# An antibody Fv against a polymer-forming cytoskeletal protein

The Fv covered a run of strands and adjoining loops on a polymer-forming cytoskeletal protein from Bacteroidota. This surface mixed acidic and basic side chains with glycines, threonines and a few hydrophobic residues. All structures and binding outcomes here were computed, not measured.

Target sequence: MFNKQTPDNNQMKVQQTNSSTPNSNAVNIIGQGTSIQGEIVCDGDIRIDGMVKGTVTSKAKIVIGVTGSVDGDIICDNADISGKIFGTVEVDELLFLKSSAYIEGNITTGKFVVETGAKFNGSCRMGVKEIKPGEKRDTQQELRKEAV

Starting Fv: VH: DVQLQESGPSLVKPSQTLSLTCSVTGDSKLLRSWSWIRKFPGNRLEYMGFVLRNGNAYYNPSLKSRISITRDTSKNQYYLDLNSVTTEDTATYYCANLPRGYWGQGTLVTVSA VL: DIVLTQSPATLSVTPGNSVSLSCRASQSVGRNLHWYQQKSHESPRLLIKYAEILESGIPSRFSGSGSGTDFTLSINSVETEDFGMYFCQQPYNILTTFGGGTKLEIK

This is the structural model for those sequences.
């Protein structure tokens, strides 16, 4: 009698074998034909093939597809741009402009890669090493070297 | 949910260094650039420069020989140093994150002998 | 430097009337122009980004238009809380600049 030494933990609330679906693989997608006015804030990657008027912020990567358009700000770690941005682009690491990309505005990025055919009208500031007490205000010279 | 607060002296003598601190509280993890702007008597605004989260800075060329903008990310604080001040540096000083439109309350600094 | 010229310098209006404020850039900035309001003893308040995008929490009586070099901020049916200074800003260049301001005051 009572071979129930295995507790039926079946109703243990969230207690389960964690075949964790990697949340890091989740991708947010704003499809063509979607229009958003406001702010998008996400932790993961986001692809925009529609239109956004406002700010798009990600802790990870933003991808603007060829049909994608942002009227406002892009803020992220890395960005791949094939569509259009009218505004400010703040990218911590790598901003990559594909051949169909168009940006009009101010770019601040760590690294900046531009394919033939991409268009950019505005200003760009590329990051350099962190400023330390012993490092003078040479940042603008180094940024110019990297931009060339 | 993000708050910026400038702090520092309200009176500085000519030829001294003006030093201000911007303290940031709230959920600022996604904010990546921090600017200093000043407003002169007569309501003229002048952009002074910015510092990025990674420590890189840009300065208005009109101030380049006198200005330093730095940060301490562990304290979430951003600093303005303006050397060799004159009475023409009398202004209200603001720190800001411009992309999100967050501004501090401003601090009036008077440069007077 | 990109110079932003605001006109008029002062604009007197009776509450309930509508007004338009002008900002002209010395060179094209595309749509890269922002509008701020600053009341006495307050910080600048962002109203409009990129010529026409109304910020969250800003009343719909505010609107913006323009591109290139000529920009307009419109206030439909001015309210008493709208009096104060209005500035335009261009974030197009790495050296951000501001206009000289328009003072909106009661007539």
């Amino acid at each position: 009698m009572f071979n129930k030494q295995t507790p039926d933990n079946n109703q243990m609330k969230v207690q389960q074998t964690n075949s964790s679906t990697p949340n890091s693989n989740a991708v947010n997608i704003i499809g063509q034909g979607t229009s958003i006015q406001g702010e998008i804030v996400c932790d993961g990657d986001i692809r925009i093939d529609g239109m956004v008027k406002g700010t798009v912020t990600s802790k990870a990567k933003i991808v603007i597809g060829v049909t994608g358009s942002v009227d406002g700000d892009i803020i992220c770690d890395n960005a791949d741009i094939s569509g259009k941005i009218f505004g400010t682009v703040e990218v911590d690491e790598l901003l990559f402009l594909k051949s169909s990309a168009y940006i009009e505005g101010n770019i601040t990025t760590g690294k900046f890669v531009v394919e033939t055919g991409a268009k950019f009208n505005g200003s760009c500031r590329m990051g350099v090493k962190e400023i330390k007490p012993g490092e003078k205000r040479d940042t603008q010279q180094e940024l110019r070297k990297e931009a060339v | 949910d993000v708050q910026l607060q400038e702090s520092g002296p309200s009176l500085v003598k000519p030829s001294q260094t003006l030093s201000l601190t911007c303290s940031v509280t709230g959920d600022s993890k996604l904010l990546r650039s921090w600017s200093w702007i000043r407003k002169f008597p007569g309501n003229r605004l002048e952009y002074m420069g910015f510092v990025l989260r990674n420590g890189n800075a840009y300065y208005n060329p009109s101030l380049k020989s006198r200005i330093s903008i730095t940060r301490d990310t562990s304290k979430n604080q951003y600093y303005l140093d303006l050397n060799s001040v004159t009475t023409e540096d009398t202004a209200t000083y603001y720190c800001a994150n411009l992309p999100r439109g967050y501004w501090g309350q401003g601090t009036l600094v008077t440069v007077s002998a | 430097d990109i110079v932003l010229t605001q006109s008029p310098a002062t604009l007197s209006v009776t509450p309930g009337n509508s007004v338009s404020l002008s900002c002209r850039a010395s060179q094209s900035v595309g749509r890269n122009l922002h509008w701020y309001q600053q009341k006495s003893h307050e910080s600048p308040r962002l109203l409009i980004k990129y010529a026409e995008i109304l910020e969250s929490g800003i009343p719909s009586r505010f609107s913006g238009s323009g591109s290139g070099t000529d920009f307009t901020l419109s206030i439909n049916s001015v309210e008493t809380e709208d009096f104060g200074m209005y500035f335009c800003q261009q974030p197009y260049n790495i050296l951000t600049t501001f206009g000289g301001g328009t003072k909106l005051e009661i007539k």

Numbering runs sequentially along each chain, not by an antibody scheme. Each design was built on the best so far, the working design, and compared with it.

## Heavy CDR1 and CDR2 and the light-chain loops

The first design combined heavy F50Y/light Y92R. Heavy Phe50 had only grazed target Arg125, while light Tyr92 lay against target Gly105 and Gly122. The pair was expected to be a weaker binder and was dropped. No reliable pose emerged. Glycines leave backbone exposed for a ring to cover, so losing the tyrosine may have mattered, but neither replacement was tested alone.

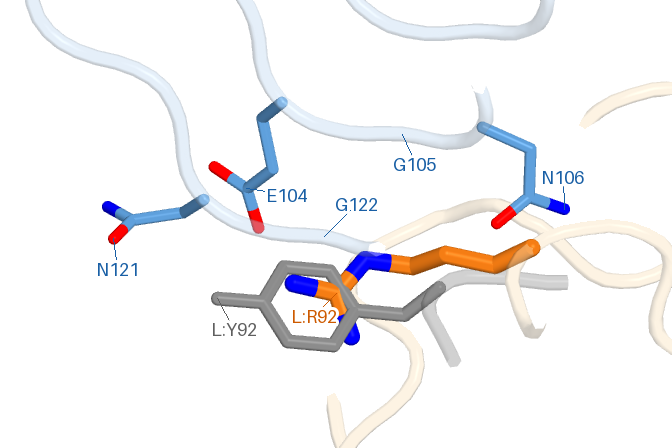
Light Y92R beside target Glu104, Gly105, Asn106 and Gly122, with the old side chain gray, the new one orange and target residues blue. Only one of the repeated predictions is pictured each time, with dashes for its possible hydrogen bonds; a bond that most other predictions lack is treated as absent in the text.

Next came heavy S33I/A57P. Heavy Ser33 had hydrogen-bonded to target Glu90, and the backbone of heavy Ala57 to target Arg125. A weaker binder was predicted, with an uncertain placement. Isoleucine has no hydroxyl, and proline constrains the backbone and removes its amide hydrogen, so either could have been responsible.

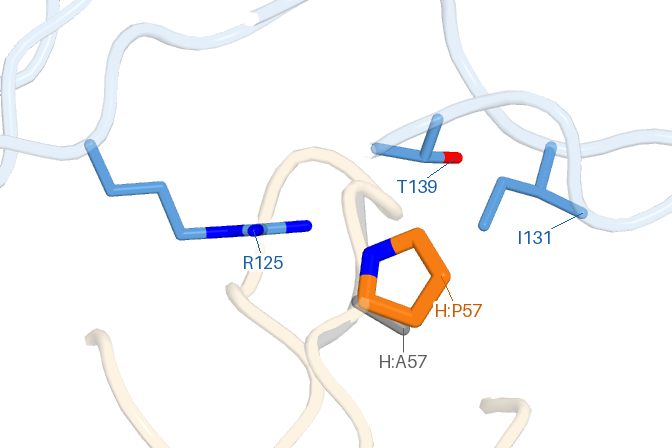
Heavy A57P laid onto the earlier pose, near target Arg125, Ile131 and Thr139.

Light N32D altered an asparagine that brushed target Gly87, Glu104 and Gly105. This design was also expected to bind more weakly. Its contacts could not be assigned, though a new negative charge near target Glu104 may have been repelled.

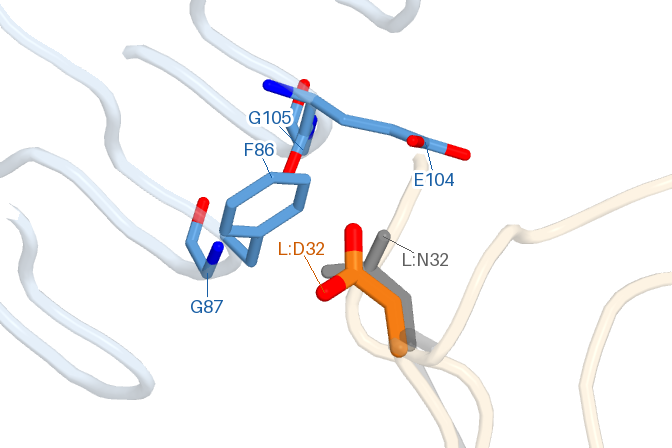
Light N32D superposed on the earlier pose, with target Phe86, Gly87, Glu104 and Gly105.

Heavy N56H changed a residue resting on target Gly127 and Val128. The prediction was again a weaker binder, without a dependable pose. Perhaps the ring fitted this target loop less well than the compact amide.

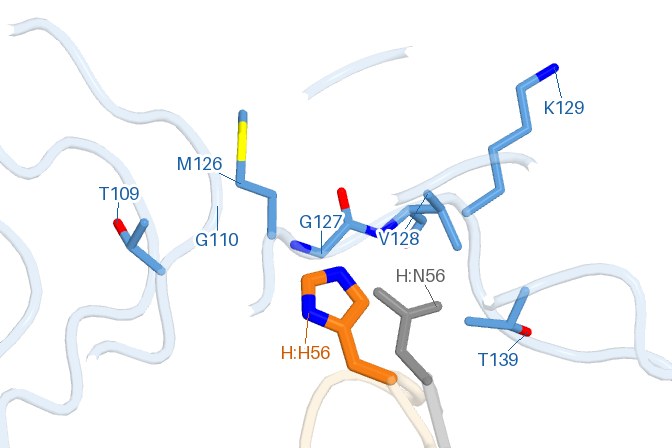
Heavy N56H placed on the earlier pose, beside target Gly127, Val128 and Lys129.

In heavy Y58W/light R31D, the old tyrosine had leaned on target Arg125, and the old arginine had just reached target Asp71. The combination was expected to be a weaker binder and could not be placed with confidence. The indole may have been too bulky, or the aspartate repelled by target Asp71.

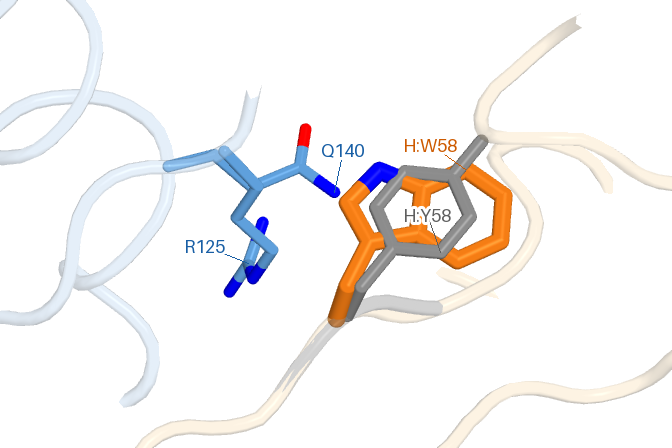
Heavy Y58W overlaid on the earlier pose, near target Arg125 and Gln140.

## Light CDR2 against the strands

Light Y50R replaced a tyrosine that covered target Gly72, Asp73 and Gly87 and hydrogen-bonded to target Asp73 and the Thr88 backbone. It came out as a predicted weaker binder with no trustworthy pose. Arginine could in principle pair with the aspartate, but probably could not substitute for a flat ring over the glycines.

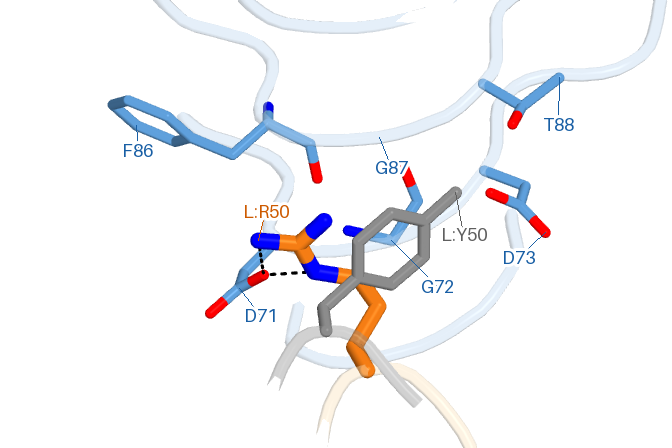
Light Y50R among target Gly72, Asp73, Gly87 and Thr88.

Light Y50L/Y92V made the same tyrosine aliphatic, along with the one over target Gly105 and Gly122. This too was expected to be a weaker binder, so the starting Fv remained the working design. The pose was unresolved. Branched side chains may cover these flat patches poorly, although the cost could not be divided between them.

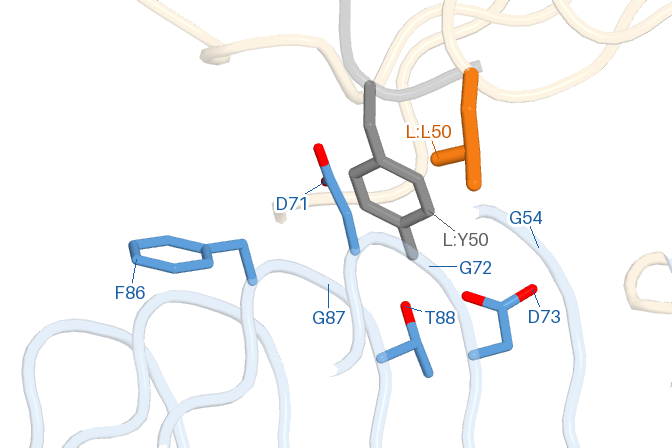
Light Y50L with target Gly72, Asp73, Phe86, Gly87 and Thr88.

## Around target Ile75, Thr88 and Asp92

Heavy R32F/N54S followed. Heavy Arg32 had lain against target Ile75, Cys76 and Asp92, hydrogen-bonded to the Cys76 backbone, and formed salt bridges with target Asp77 and Asp92. Heavy Asn54 had skimmed target Glu130. The pair was expected to be a stronger binder and became the working design.

Heavy Phe32 kept the packing against target Ile75 and Cys76 without the polar bonds. Heavy Ser54 hydrogen-bonded to target Asp92, and heavy Pro99 settled against target Ile75. Plausibly the ring suited this hydrophobic spot while serine gave the aspartate a new partner, but neither replacement could be credited alone.

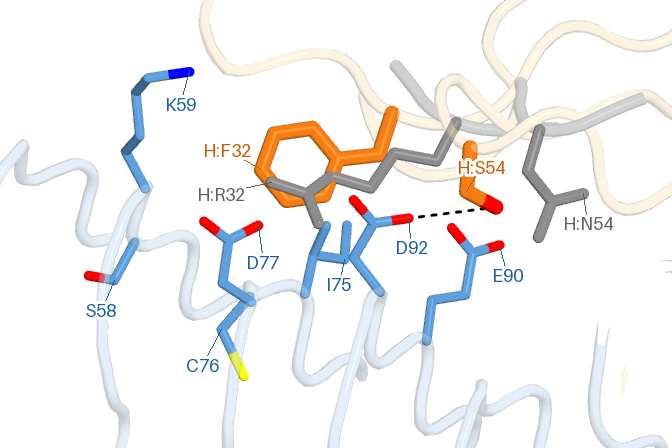
Heavy R32F/N54S with target Ile75, Cys76, Asp77 and Asp92.

Light R31Q/P91N changed an arginine that now formed a salt bridge with target Asp71, and a proline in marginal contact with target Thr88 and Asn106. A far weaker binder was predicted, and no pose was convincing. Either the lost charge pair or a loosened light CDR3 could have contributed.

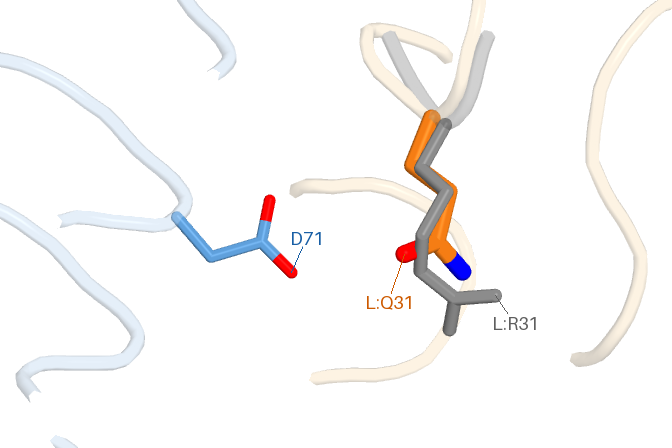
Light R31Q laid onto the earlier pose, opposite target Asp71.

Heavy P99Y replaced the CDR3 proline lying against target Ile75. The design was expected to be a much weaker binder. With no reliable structure the cause remained open, but tyrosine may have crowded the site or changed the loop's shape.

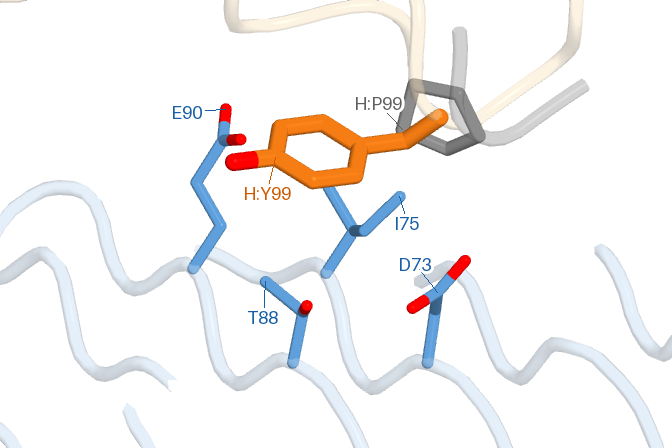
Heavy P99Y near target Asp73, Ile75, Thr88 and Glu90.

Heavy L52R changed a CDR2 leucine that scarcely met target Glu90 and Thr108. It was expected to be a stronger binder and was carried forward. Heavy Arg52 lay along target Glu90 and formed salt bridges with it and target Asp92, while heavy Ser33 lost its hydrogen bond to that glutamate. Backbone hydrogen bonds also appeared between heavy Gly55 and target Glu130, and between heavy Ala57 and target Val128, with that alanine now touching target Glu130. The likely gain was a long, positive side chain reaching an acidic pair, perhaps helped by closer seating of the loop.

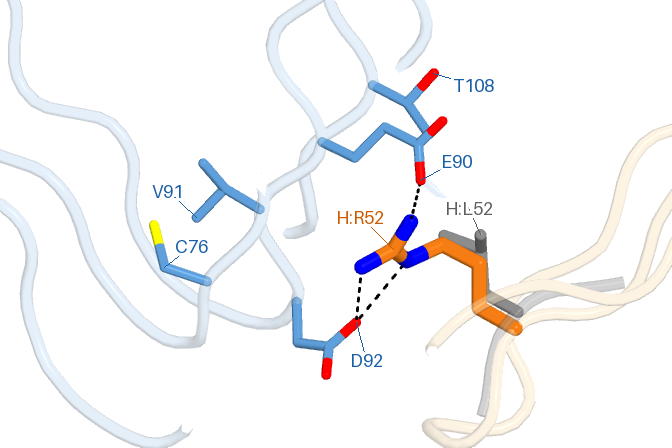
Heavy L52R beside target Glu90, Val91, Asp92 and Thr108.

## Light CDR2 near target Asp73 and Lys53

Light Y50K replaced the tyrosine over target Gly72, Asp73 and Gly87, which by now also hydrogen-bonded to the side chain of target Thr88. The prediction was a far weaker binder of uncertain pose. Together with the arginine result, this suggested that positive charge could not make up for the ring and hydroxyl.

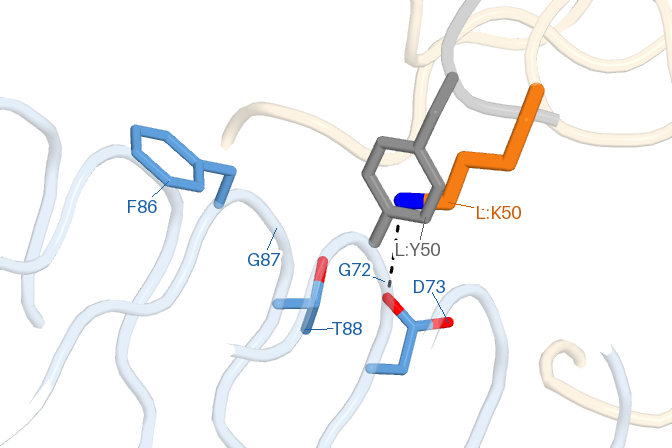
Light Y50K among target Gly72, Asp73, Gly87 and Thr88.

Light E52D shortened a glutamate that had begun in a salt bridge with target Lys53 but now only grazed it. Expected binding was about the same, and the working design stayed as it was. Light Asp52 made a similarly faint contact, probably why length mattered little. Light Arg31 lost its salt bridge to target Asp71 without evident cost.

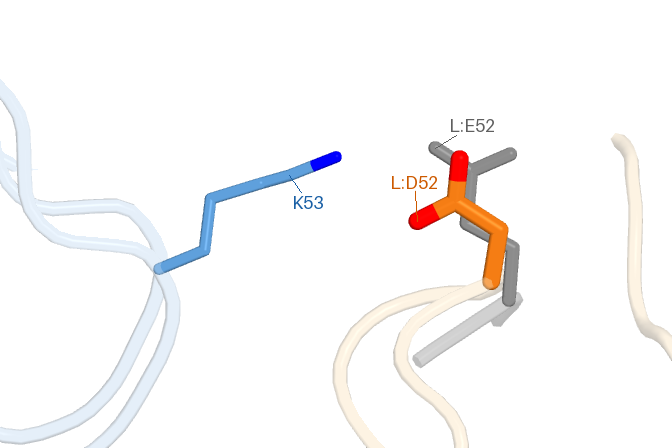
Light E52D next to target Lys53.

## Heavy CDR1 and CDR2 at the target's loops

Heavy L30Y replaced a leucine sitting against target Val41, Thr57 and Lys59. This was expected to be a far stronger binder, and it became the working design. Heavy Tyr30 kept those contacts, reached target Cys42 and hydrogen-bonded to target Asp43. The ring probably extended the packing while its hydroxyl found a polar partner. The gain came even though light Glu55 now sat near the like charge of target Glu39.

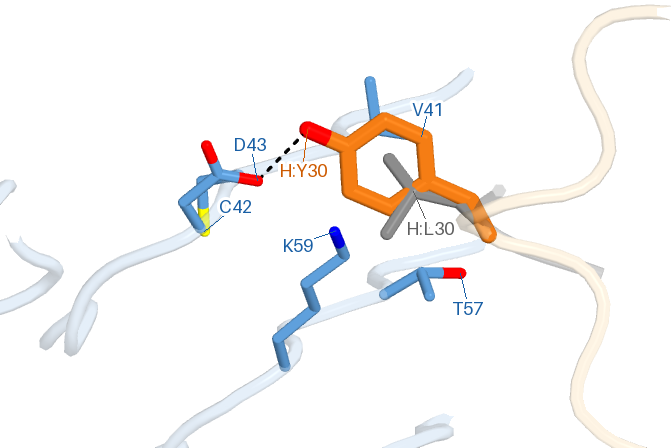
Heavy L30Y with target Val41, Cys42, Asp43, Thr57 and Lys59.

Heavy N56G removed the side chain resting on target Gly127. A far weaker binder was predicted, and the replacement was not kept. Heavy Gly56 merely brushed target Lys129, and heavy Phe32 lost contacts it had by then made with target Thr57, Ser58 and Lys59. Since histidine also fared worse, asparagine may have had the size and shape to help seat the heavy chain.

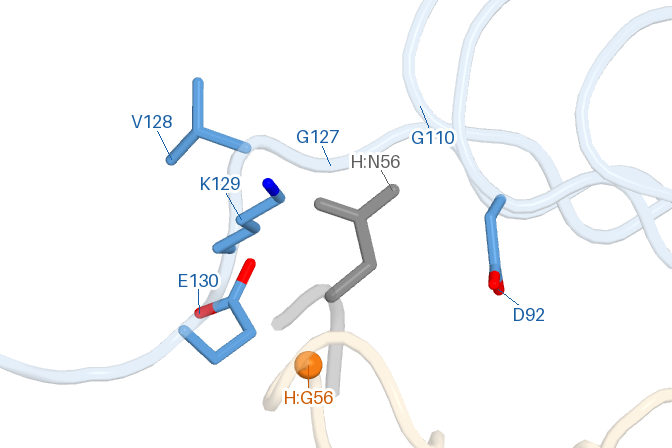
Heavy N56G near target Gly127, Val128, Lys129 and Glu130.

## The whole interface

The best design carried heavy L30Y/R32F/L52R/N54S with an unchanged light chain. It had a confidently modelled interface and was expected to be a far stronger binder than the start.

Final Fv: VH: DVQLQESGPSLVKPSQTLSLTCSVTGDSKYLFSWSWIRKFPGNRLEYMGFVRRSGNAYYNPSLKSRISITRDTSKNQYYLDLNSVTTEDTATYYCANLPRGYWGQGTLVTVSA VL: DIVLTQSPATLSVTPGNSVSLSCRASQSVGRNLHWYQQKSHESPRLLIKYAEILESGIPSRFSGSGSGTDFTLSINSVETEDFGMYFCQQPYNILTTFGGGTKLEIK

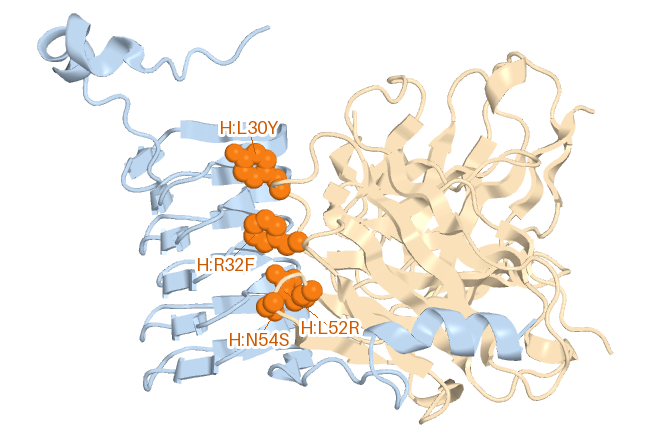
The final complex, with the target pale blue, the binder pale orange and side chains that differ from the start as orange spheres.

The predictions favored a ring with a hydroxyl at heavy 30, spanning target Val41 to Asp43, and arginine at heavy 52 against target Glu90 and Asp92. Heavy Phe32 on target Ile75 and heavy Ser54 beside target Asp92 were favored as a pair. They also favored keeping light Tyr50 over the target's glycines, compact heavy Asn56 and Pro99, and neutral light Asn32. Support for light Tyr92 and heavy Tyr58 came only from paired replacements, and the salt bridges of heavy Arg53 and Arg100 went untested. They argued against trading light Tyr50 for a positive charge, putting an acid at light 32, placing a bulky ring at heavy 99, and either enlarging or removing the side chain at heavy 56.